# Side-chain substitutions in a minibinder against a halobacterial PilT domain protein

The target was a PilT protein domain-containing protein from Halobacteria.

Target sequence: MKLFSDTNVLVAAVTHDTDRSETAVRVLDEFDETHTSVLNPMELRSVLSKKKQFERERVERIEQRVSSRRTVTFPDASDMIEANQLQKKTLLYPMDALVLATANAVDATLVSFDREL

Starting binder: MKKLFLFIKNVITKKAFLVEFNSIDELLQEIKDFSEGKSKVYKEDKEVERKMGLKRNGIYIAILTEKDLN

Modelled complex:
Amino acid sequence: MKLFSDTNVLVAAVTHDTDRSETAVRVLDEFDETHTSVLNPMELRSVLSKKKQFERERVERIEQRVSSRRTVTFPDASDMIEANQLQKKTLLYPMDALVLATANAVDATLVSFDREL
Amino acid sequence: MKKLFLFIKNVITKKAFLVEFNSIDELLQEIKDFSEGKSKVYKEDKEVERKMGLKRNGIYIAILTEKDLN
Repeated sequence: MKLFSDTNVLVAAVTHDTDRSETAVRVLDEFDETHTSVLNPMELRSVLSKKKQFERERVERIEQRVSSRRTVTFPDASDMIEANQLQKKTLLYPMDALVLATANAVDATLVSFDREL
Repeated sequence: MKKLFLFIKNVITKKAFLVEFNSIDELLQEIKDFSEGKSKVYKEDKEVERKMGLKRNGIYIAILTEKDLN
């Protein structure tokens, strides 16, 4: 099975806050093939820098570890076309639509902590 | 022991299901079973299509706690 991780799962796993961190670590470790898009570490960088106020070098080490432990997928043109179609049908934000389209393209299941994307 | 919920939603069809679990181990096993068509909640792939609608590319999974449900 292929798992595709949303940004909020990555955040919980690396910040070790008490509410979701154990679950996030278990989810990311349970599956042999884990994926994310290049957009998700980019989002993670912003969360760690701006909201958690981690120092730049710490953020870079975390991002590198996250990206090295899974397959990082770059959305291609067909993913962007599918994301546009998804957004038209659903009113998802562009980022969420693109992440979902990218997960579908690699036959992975998108896993999030959000009740609404 | 925290209650965990698996939320399966099709963002295209708007159909969604919520399943309660008492342990992370049971929840992770259901995620695996769902992806393989062996779900205890859905007995067959055609039951998933009936409940979730036609467009499987709208499906994502969320892991929720009781706080997320109010």

All structures and binding outcomes here were computed predictions, with no measured affinities behind them.

## The binder's chain ends, first helix and neighboring strands

The first step combined Lys2Gly, Asp68Pro and Leu69Tyr. Binder Lys2 and Asp68 had formed salt bridges with target Asp19 and Arg20, respectively, while Leu69 had grazed target Arg115. With these substitutions, predicted affinity fell. Pro68 rested against Arg115, but Gly2 and Tyr69 found no steady partner, and binder Asn57 lost its hydrogen bonds. Removing the charge pairs probably contributed, and the starting design remained the current lead.

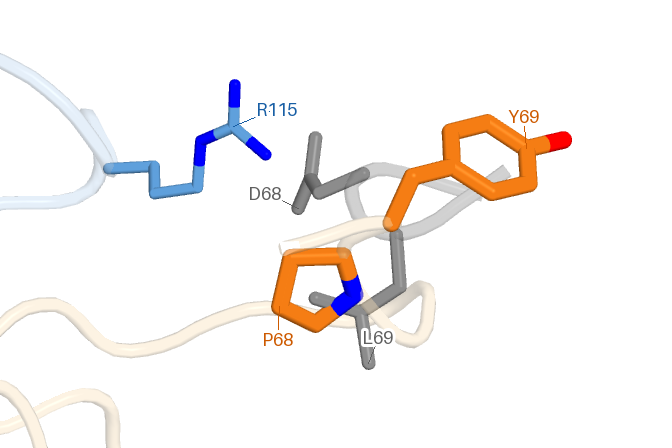
Asp68Pro and Leu69Tyr near target Arg115, with the old binder overlaid on the new pose, old side chains gray, new ones orange and target residues blue. Here and below, any dashes link polar atoms that lie close in one sampled model; a bond that most other predictions lack is treated as absent in the text.

Next came Lys9Gln, Val11Asn and Leu28Tyr. Lys9 had brushed target Glu116, Val11 had lain against target Thr90 and Leu92, and Leu28 had nestled among target Arg26, Val27, Glu30 and Phe31. What followed for predicted binding was severe impairment. The binder could not be placed reliably, so any explanation was tentative: asparagine may have been too polar, or tyrosine too bulky. The set was dropped.

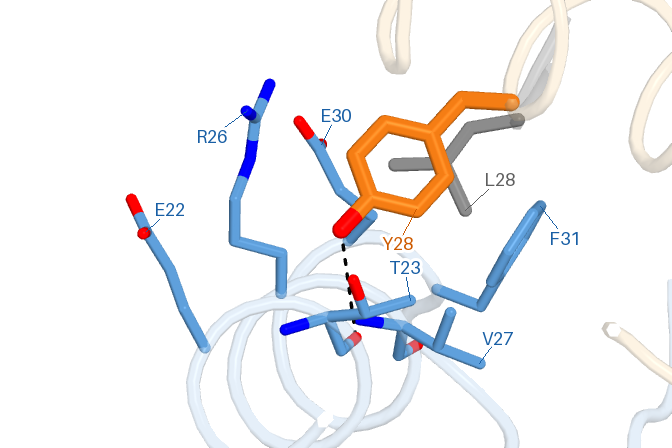
Leu28Tyr with target Glu22, Thr23, Arg26, Val27, Glu30 and Phe31.

Ile63Val shortened a third-strand residue that touched target Thr23, Val111 and Phe113. Its predicted effect was a probable wash. Valine retained the Phe113 contact and the backbone hydrogen bonds to target Arg20 and Ser112, which perhaps mattered more than the lost packing. Ile63 stayed.

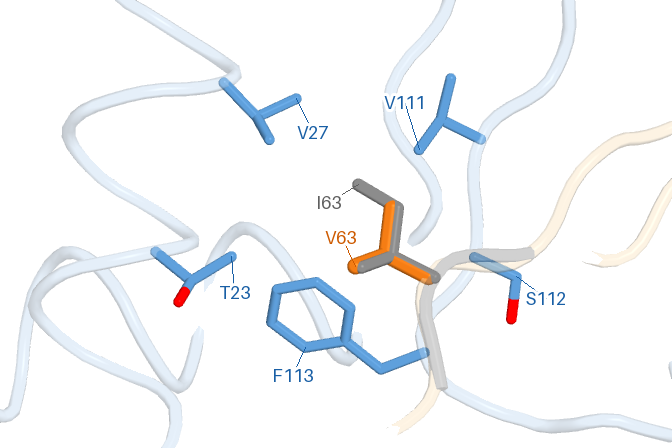
Ile63Val with target Thr23, Val27, Val111, Ser112 and Phe113.

Ser35Leu replaced a first-helix residue that had leaned on target Met1. According to the prediction, it made the binder better at holding the target. Leucine reached Phe31 and Thr109 of the target as well as Met1, and covering this largely nonpolar patch apparently outweighed a lost hydrogen bond between binder Asn57 and target Glu82. This design became the current lead.

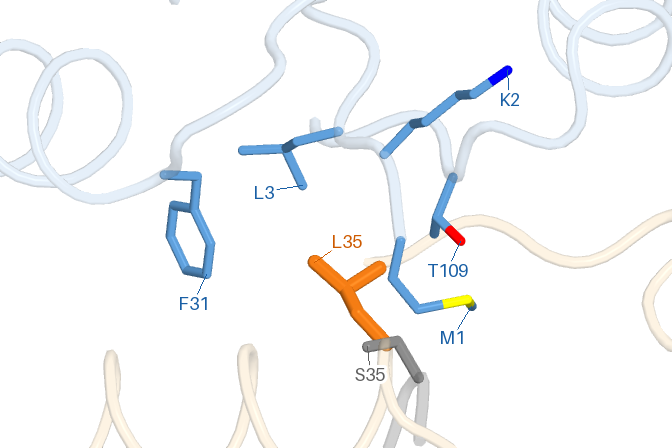
Ser35Leu with target Met1, Lys2, Leu3, Phe31 and Thr109.

Leu4Gln altered a first-strand residue that had only skimmed target Thr23. Computed affinity stayed where it was. Glutamine formed a hydrogen bond to Thr23, but such bonds often just replace ones made with water, which could explain the lack of gain. Leu4 was retained.

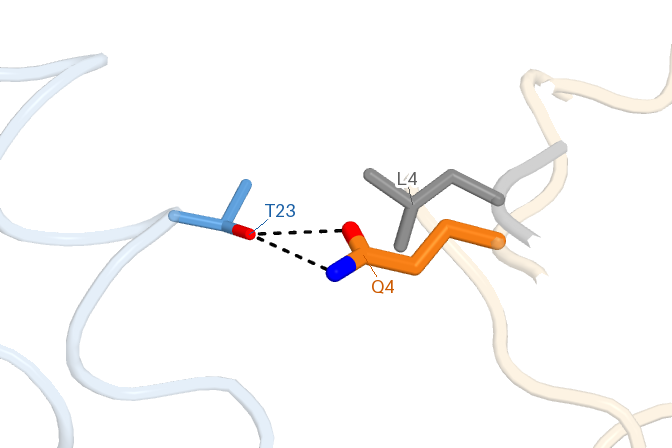
Leu4Gln beside target Thr23.

## The binder's third strand and the target's Arg115 loop

The next step joined Lys9Ala, Ala62Leu and Leu64Gln. In the current lead, Lys9 formed a salt bridge with target Glu116, Ala62 lightly touched target Ser112, Asp114 and Arg115, and Leu64 lay against Arg115. The modelled consequence was weaker binding. Leu62 pressed on target Phe113, Asp114 and Arg115, and Gln64 still met Arg115. However, the salt bridge vanished, and binder Phe7 and Tyr60 lost their packing and hydrogen bond, respectively, to Arg115. The missing charge or crowding of this loop may have been responsible, and none of these substitutions was kept.

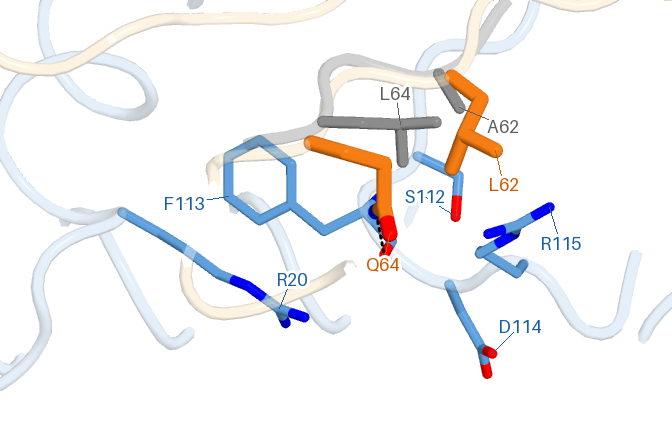
Ala62Leu and Leu64Gln with target Arg20, Ser112, Phe113, Asp114 and Arg115.

Ile59Leu changed a residue in marginal contact with target Leu100. The prediction was a probable draw. Leucine was just as loosely engaged, so the different branching seemed to matter little, and the current lead stood.

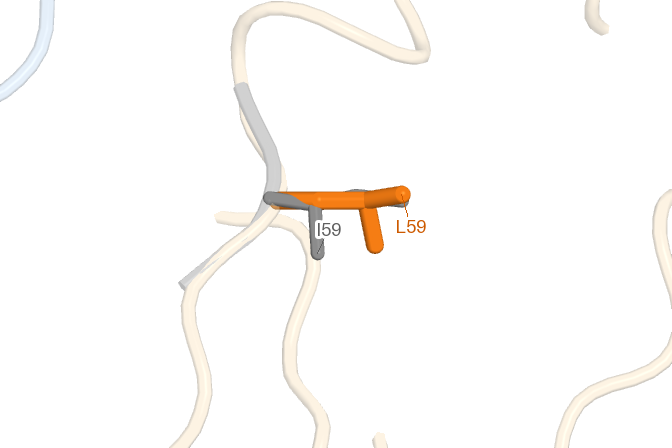
Ile59Leu, with no target residue near enough to be drawn.

Ile59Met offered a longer, more flexible replacement for the same isoleucine near target Leu100. The binder was predicted to hold the target no better or worse. Methionine merely brushed target Leu100, Asn104 and Leu110, presumably burying too little surface to help. Ile59 stayed.

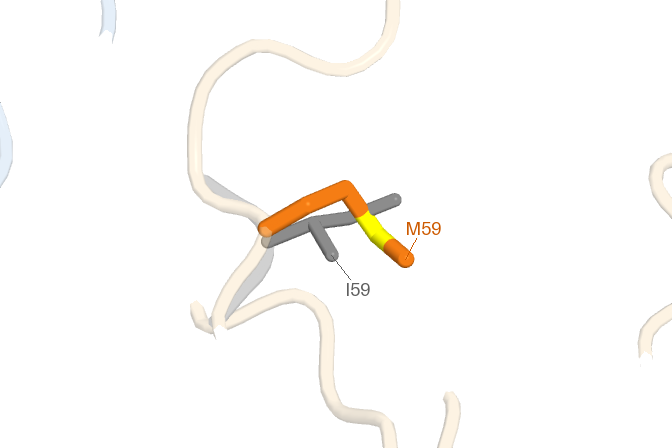
Ile59Met, with no target residue within drawing range.

Lys9Glu, Asp25Gln, Leu35Glu and Ala62Lys came together. Lys9 and Asp25 had paired with target Glu116 and Arg26, Leu35 had covered target Met1, Phe31 and Thr109, and Ala62 had skirted the Arg115 loop. Predicted affinity dropped sharply. Both salt bridges disappeared, and Glu35 touched Met1 and hydrogen-bonded to Thr109 but left Phe31. Lys62 lay against target Asp114, while binder Phe7 and Tyr60 again lost interactions with Arg115. Broken charge pairs and a carboxylate on a greasy patch were plausible causes, and the set was discarded.

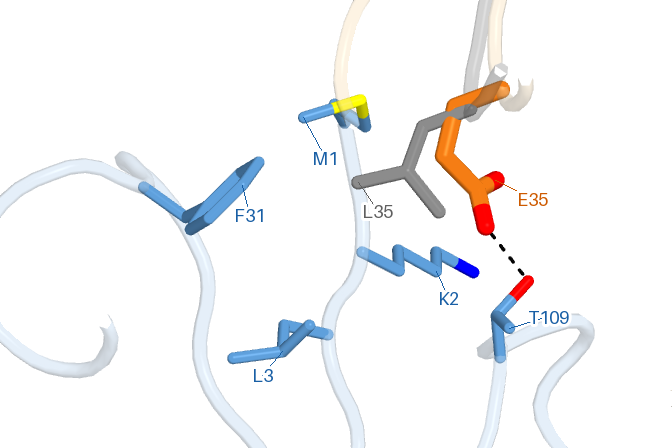
Leu35Glu with target Met1, Lys2, Leu3, Phe31 and Thr109.

The binder was then changed by Phe7Glu, Arg50Lys and Gly58Asn. Phe7 had rested on target Arg115, Arg50 had no lasting contact, and Gly58 had grazed target Leu100 and Asn104. There was no net effect on predicted binding. Glu7 kept the packing and added a salt bridge to Arg115, Lys50 stayed unengaged, and Asn58 only brushed target Leu86 and Asn104. Packing lost by binder Ile12 and Leu28 may have offset any gain, and the current lead was unchanged.

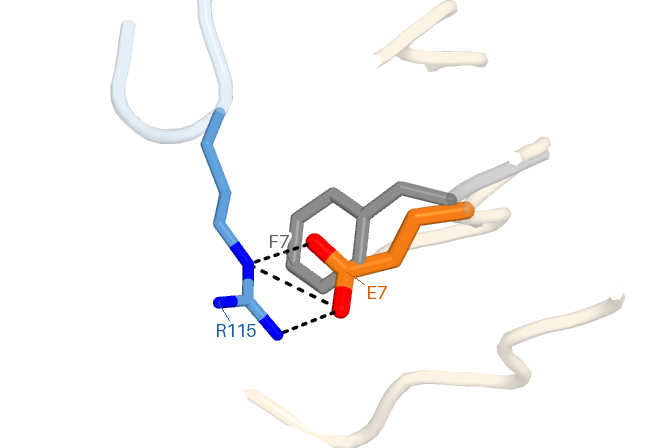
Phe7Glu beside target Arg115.

Tyr60Lys replaced a ring that lay against target Leu110, Arg115 and Leu117 and hydrogen-bonded to the Arg115 backbone. The computed verdict was probable impairment. Lysine still reached both leucines but lost its hold on Arg115, suggesting that the site suited a broad ring with a hydroxyl better than a flexible cation. Tyr60 was kept.

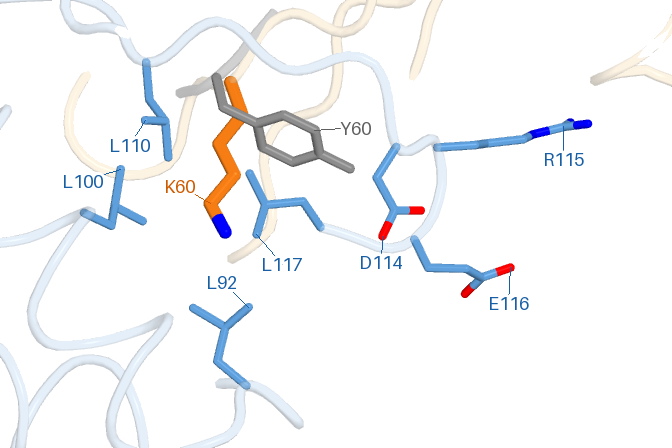
Tyr60Lys with target Leu92, Leu100, Leu110, Asp114, Arg115, Glu116 and Leu117.

Another step combined Phe7Glu with Phe21Val, Lys40Glu and Glu49Ala. Of the old residues, only Phe7 had a steady partner, target Arg115. The prediction had the binder holding the target better. Glu7 again formed its salt bridge, and binder Lys9 gained a hydrogen bond to the Arg115 backbone. The other new residues stayed off the interface. Since Phe7Glu had also appeared in a neutral set, it could not take the credit alone, and the contacts left the difference largely unexplained. All four substitutions entered the current lead.

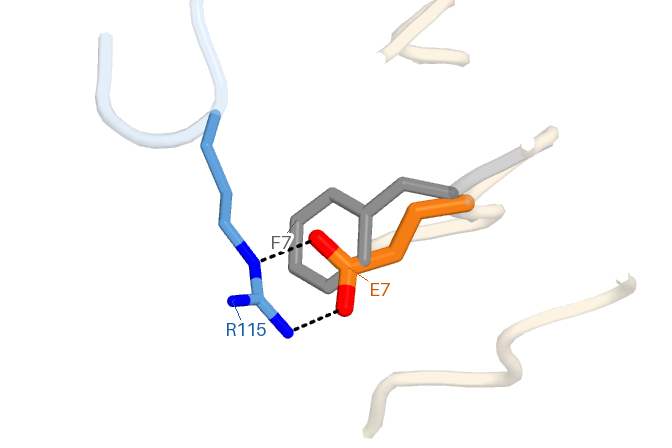
Phe7Glu with target Arg115.

## The loop facing target Asn104 and the flanking contacts

Asp45Leu, Arg56Phe and Gly58Asn followed. Asp45 had no steady partner, and Gly58 had skimmed target Leu100. Arg56 had been heavily engaged, with a salt bridge to target Asp79, hydrogen bonds to Ser78, Glu82 and Ala101, and packing that extended to Asn104 and Ala105. With these substitutions, predicted affinity rose. Phe56 gave up that network and only grazed target Met1, Leu45 stayed unengaged, and Asn58 hydrogen-bonded to target Asn104 through both backbone and side chain. Binder Ile12, Leu27 and Leu28 gained packing on target Lys89, Thr23 and Phe31, respectively. The interface may have resettled more favorably, although no substitution was isolated and Gly58Asn had earlier been part of a neutral set. This became the current lead.

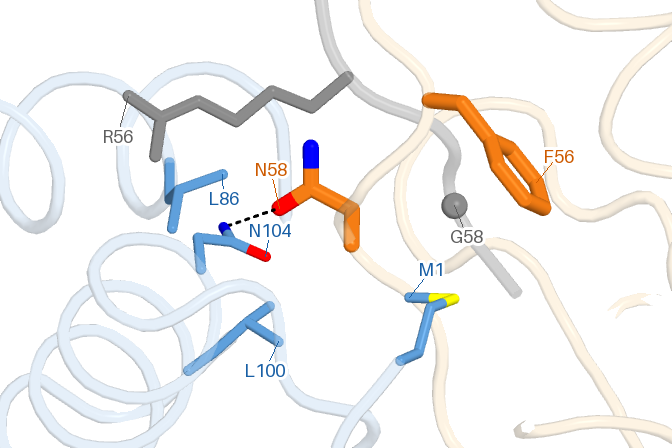
Arg56Phe and Gly58Asn with target Met1, Leu86, Leu100 and Asn104, the old binder overlaid on the new pose.

The binder was next changed by Asn58Glu, replacing the amide bonded to target Asn104. Modelled binding was impaired. Glutamate kept a hydrogen bond to Asn104 and touched target Leu86, but it lost the backbone bond and sat close to target Glu82. Repulsion between the carboxylates was a likely cause, and Asn58 stayed.

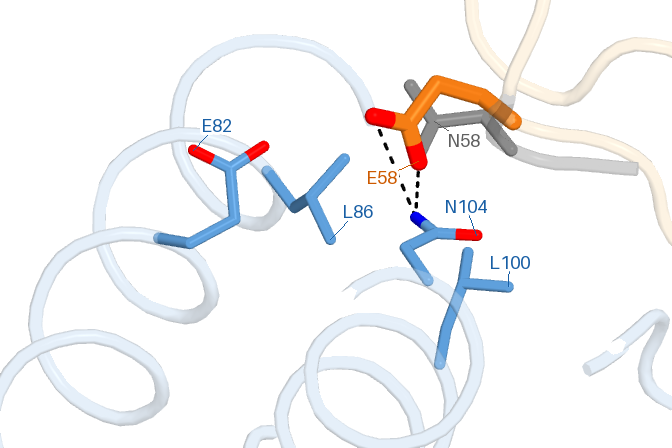
Asn58Glu with target Glu82, Leu86, Leu100 and Asn104.

Ile24Ala trimmed a first-helix side chain lying across target Glu22, Thr23 and Arg26. In the prediction, this was a probable wash. Alanine scarcely reached Arg26, so the packing on this polar surface had apparently been worth little. Ile24 was retained.

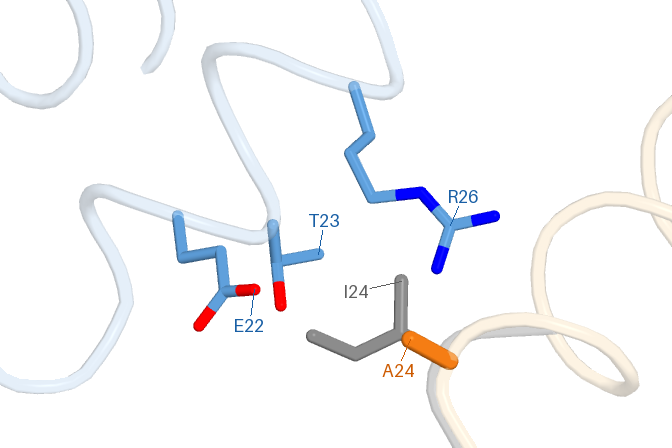
Ile24Ala with target Glu22, Thr23 and Arg26.

Lys9Gln, Val11Arg and Ile61Arg were then combined. Lys9 had paired with target Glu116, Val11 had touched target Leu100, and Ile61 had rested on target Thr109 while its backbone bonded to target Leu110 and Ser112. According to the prediction, the binder became far worse at holding the target. No trustworthy binding pose emerged. Long, charged arginines may have fitted these hydrophobic positions poorly, and the lost lysine could have added to the damage. The set was rejected.

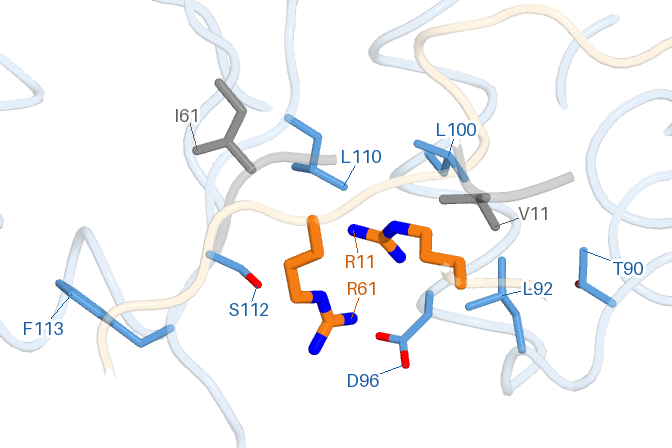
Ile61Arg and Val11Arg with target Thr90, Leu92, Asp96, Leu100, Leu110, Ser112 and Phe113.

## The whole interface

The best design carried Phe7Glu, Phe21Val, Ser35Leu, Lys40Glu, Asp45Leu, Glu49Ala, Arg56Phe and Gly58Asn. It was predicted to bind far better than the starting design, with a confidently modelled interface.

Final binder: MKKLFLEIKNVITKKAFLVEVNSIDELLQEIKDFLEGKSEVYKELKEVARKMGLKFNNIYIAILTEKDLN

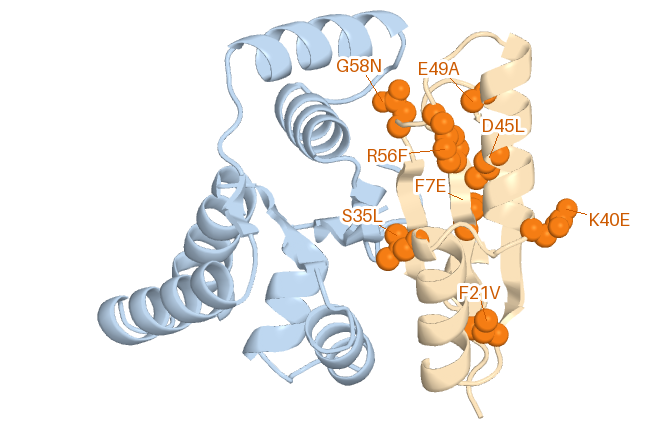
The final complex, with the target pale blue, the binder pale orange and side chains that differ from the start as orange spheres.

The predictions favored a binder whose third strand, through Ile59, Ile61 and Ile63, paired backbone to backbone with target Leu110 and Ser112. Around that pairing, they preferred tyrosine at binder position 60, leucine at 35 over target Met1 and Phe31, and a neutral amide rather than an acid at 58. The best design also kept hydrophobic Val11, Leu28 and Ile31 against the target, and a small Ala62 beside the Arg115 loop.

Complementary charges ringed the site: binder Lys2, Glu7, Lys9 and Asp25 faced target Asp19, Arg115, Glu116 and Arg26, respectively. Every set that removed Lys9 or enlarged Ala62 fared worse, though neither change was tested alone. Positions 4, 24, 59 and 63 tolerated the single substitutions tried. Overall, the predictions argued against breaking the salt bridges, putting charges on the hydrophobic contacts, or placing a carboxylate near target Glu82.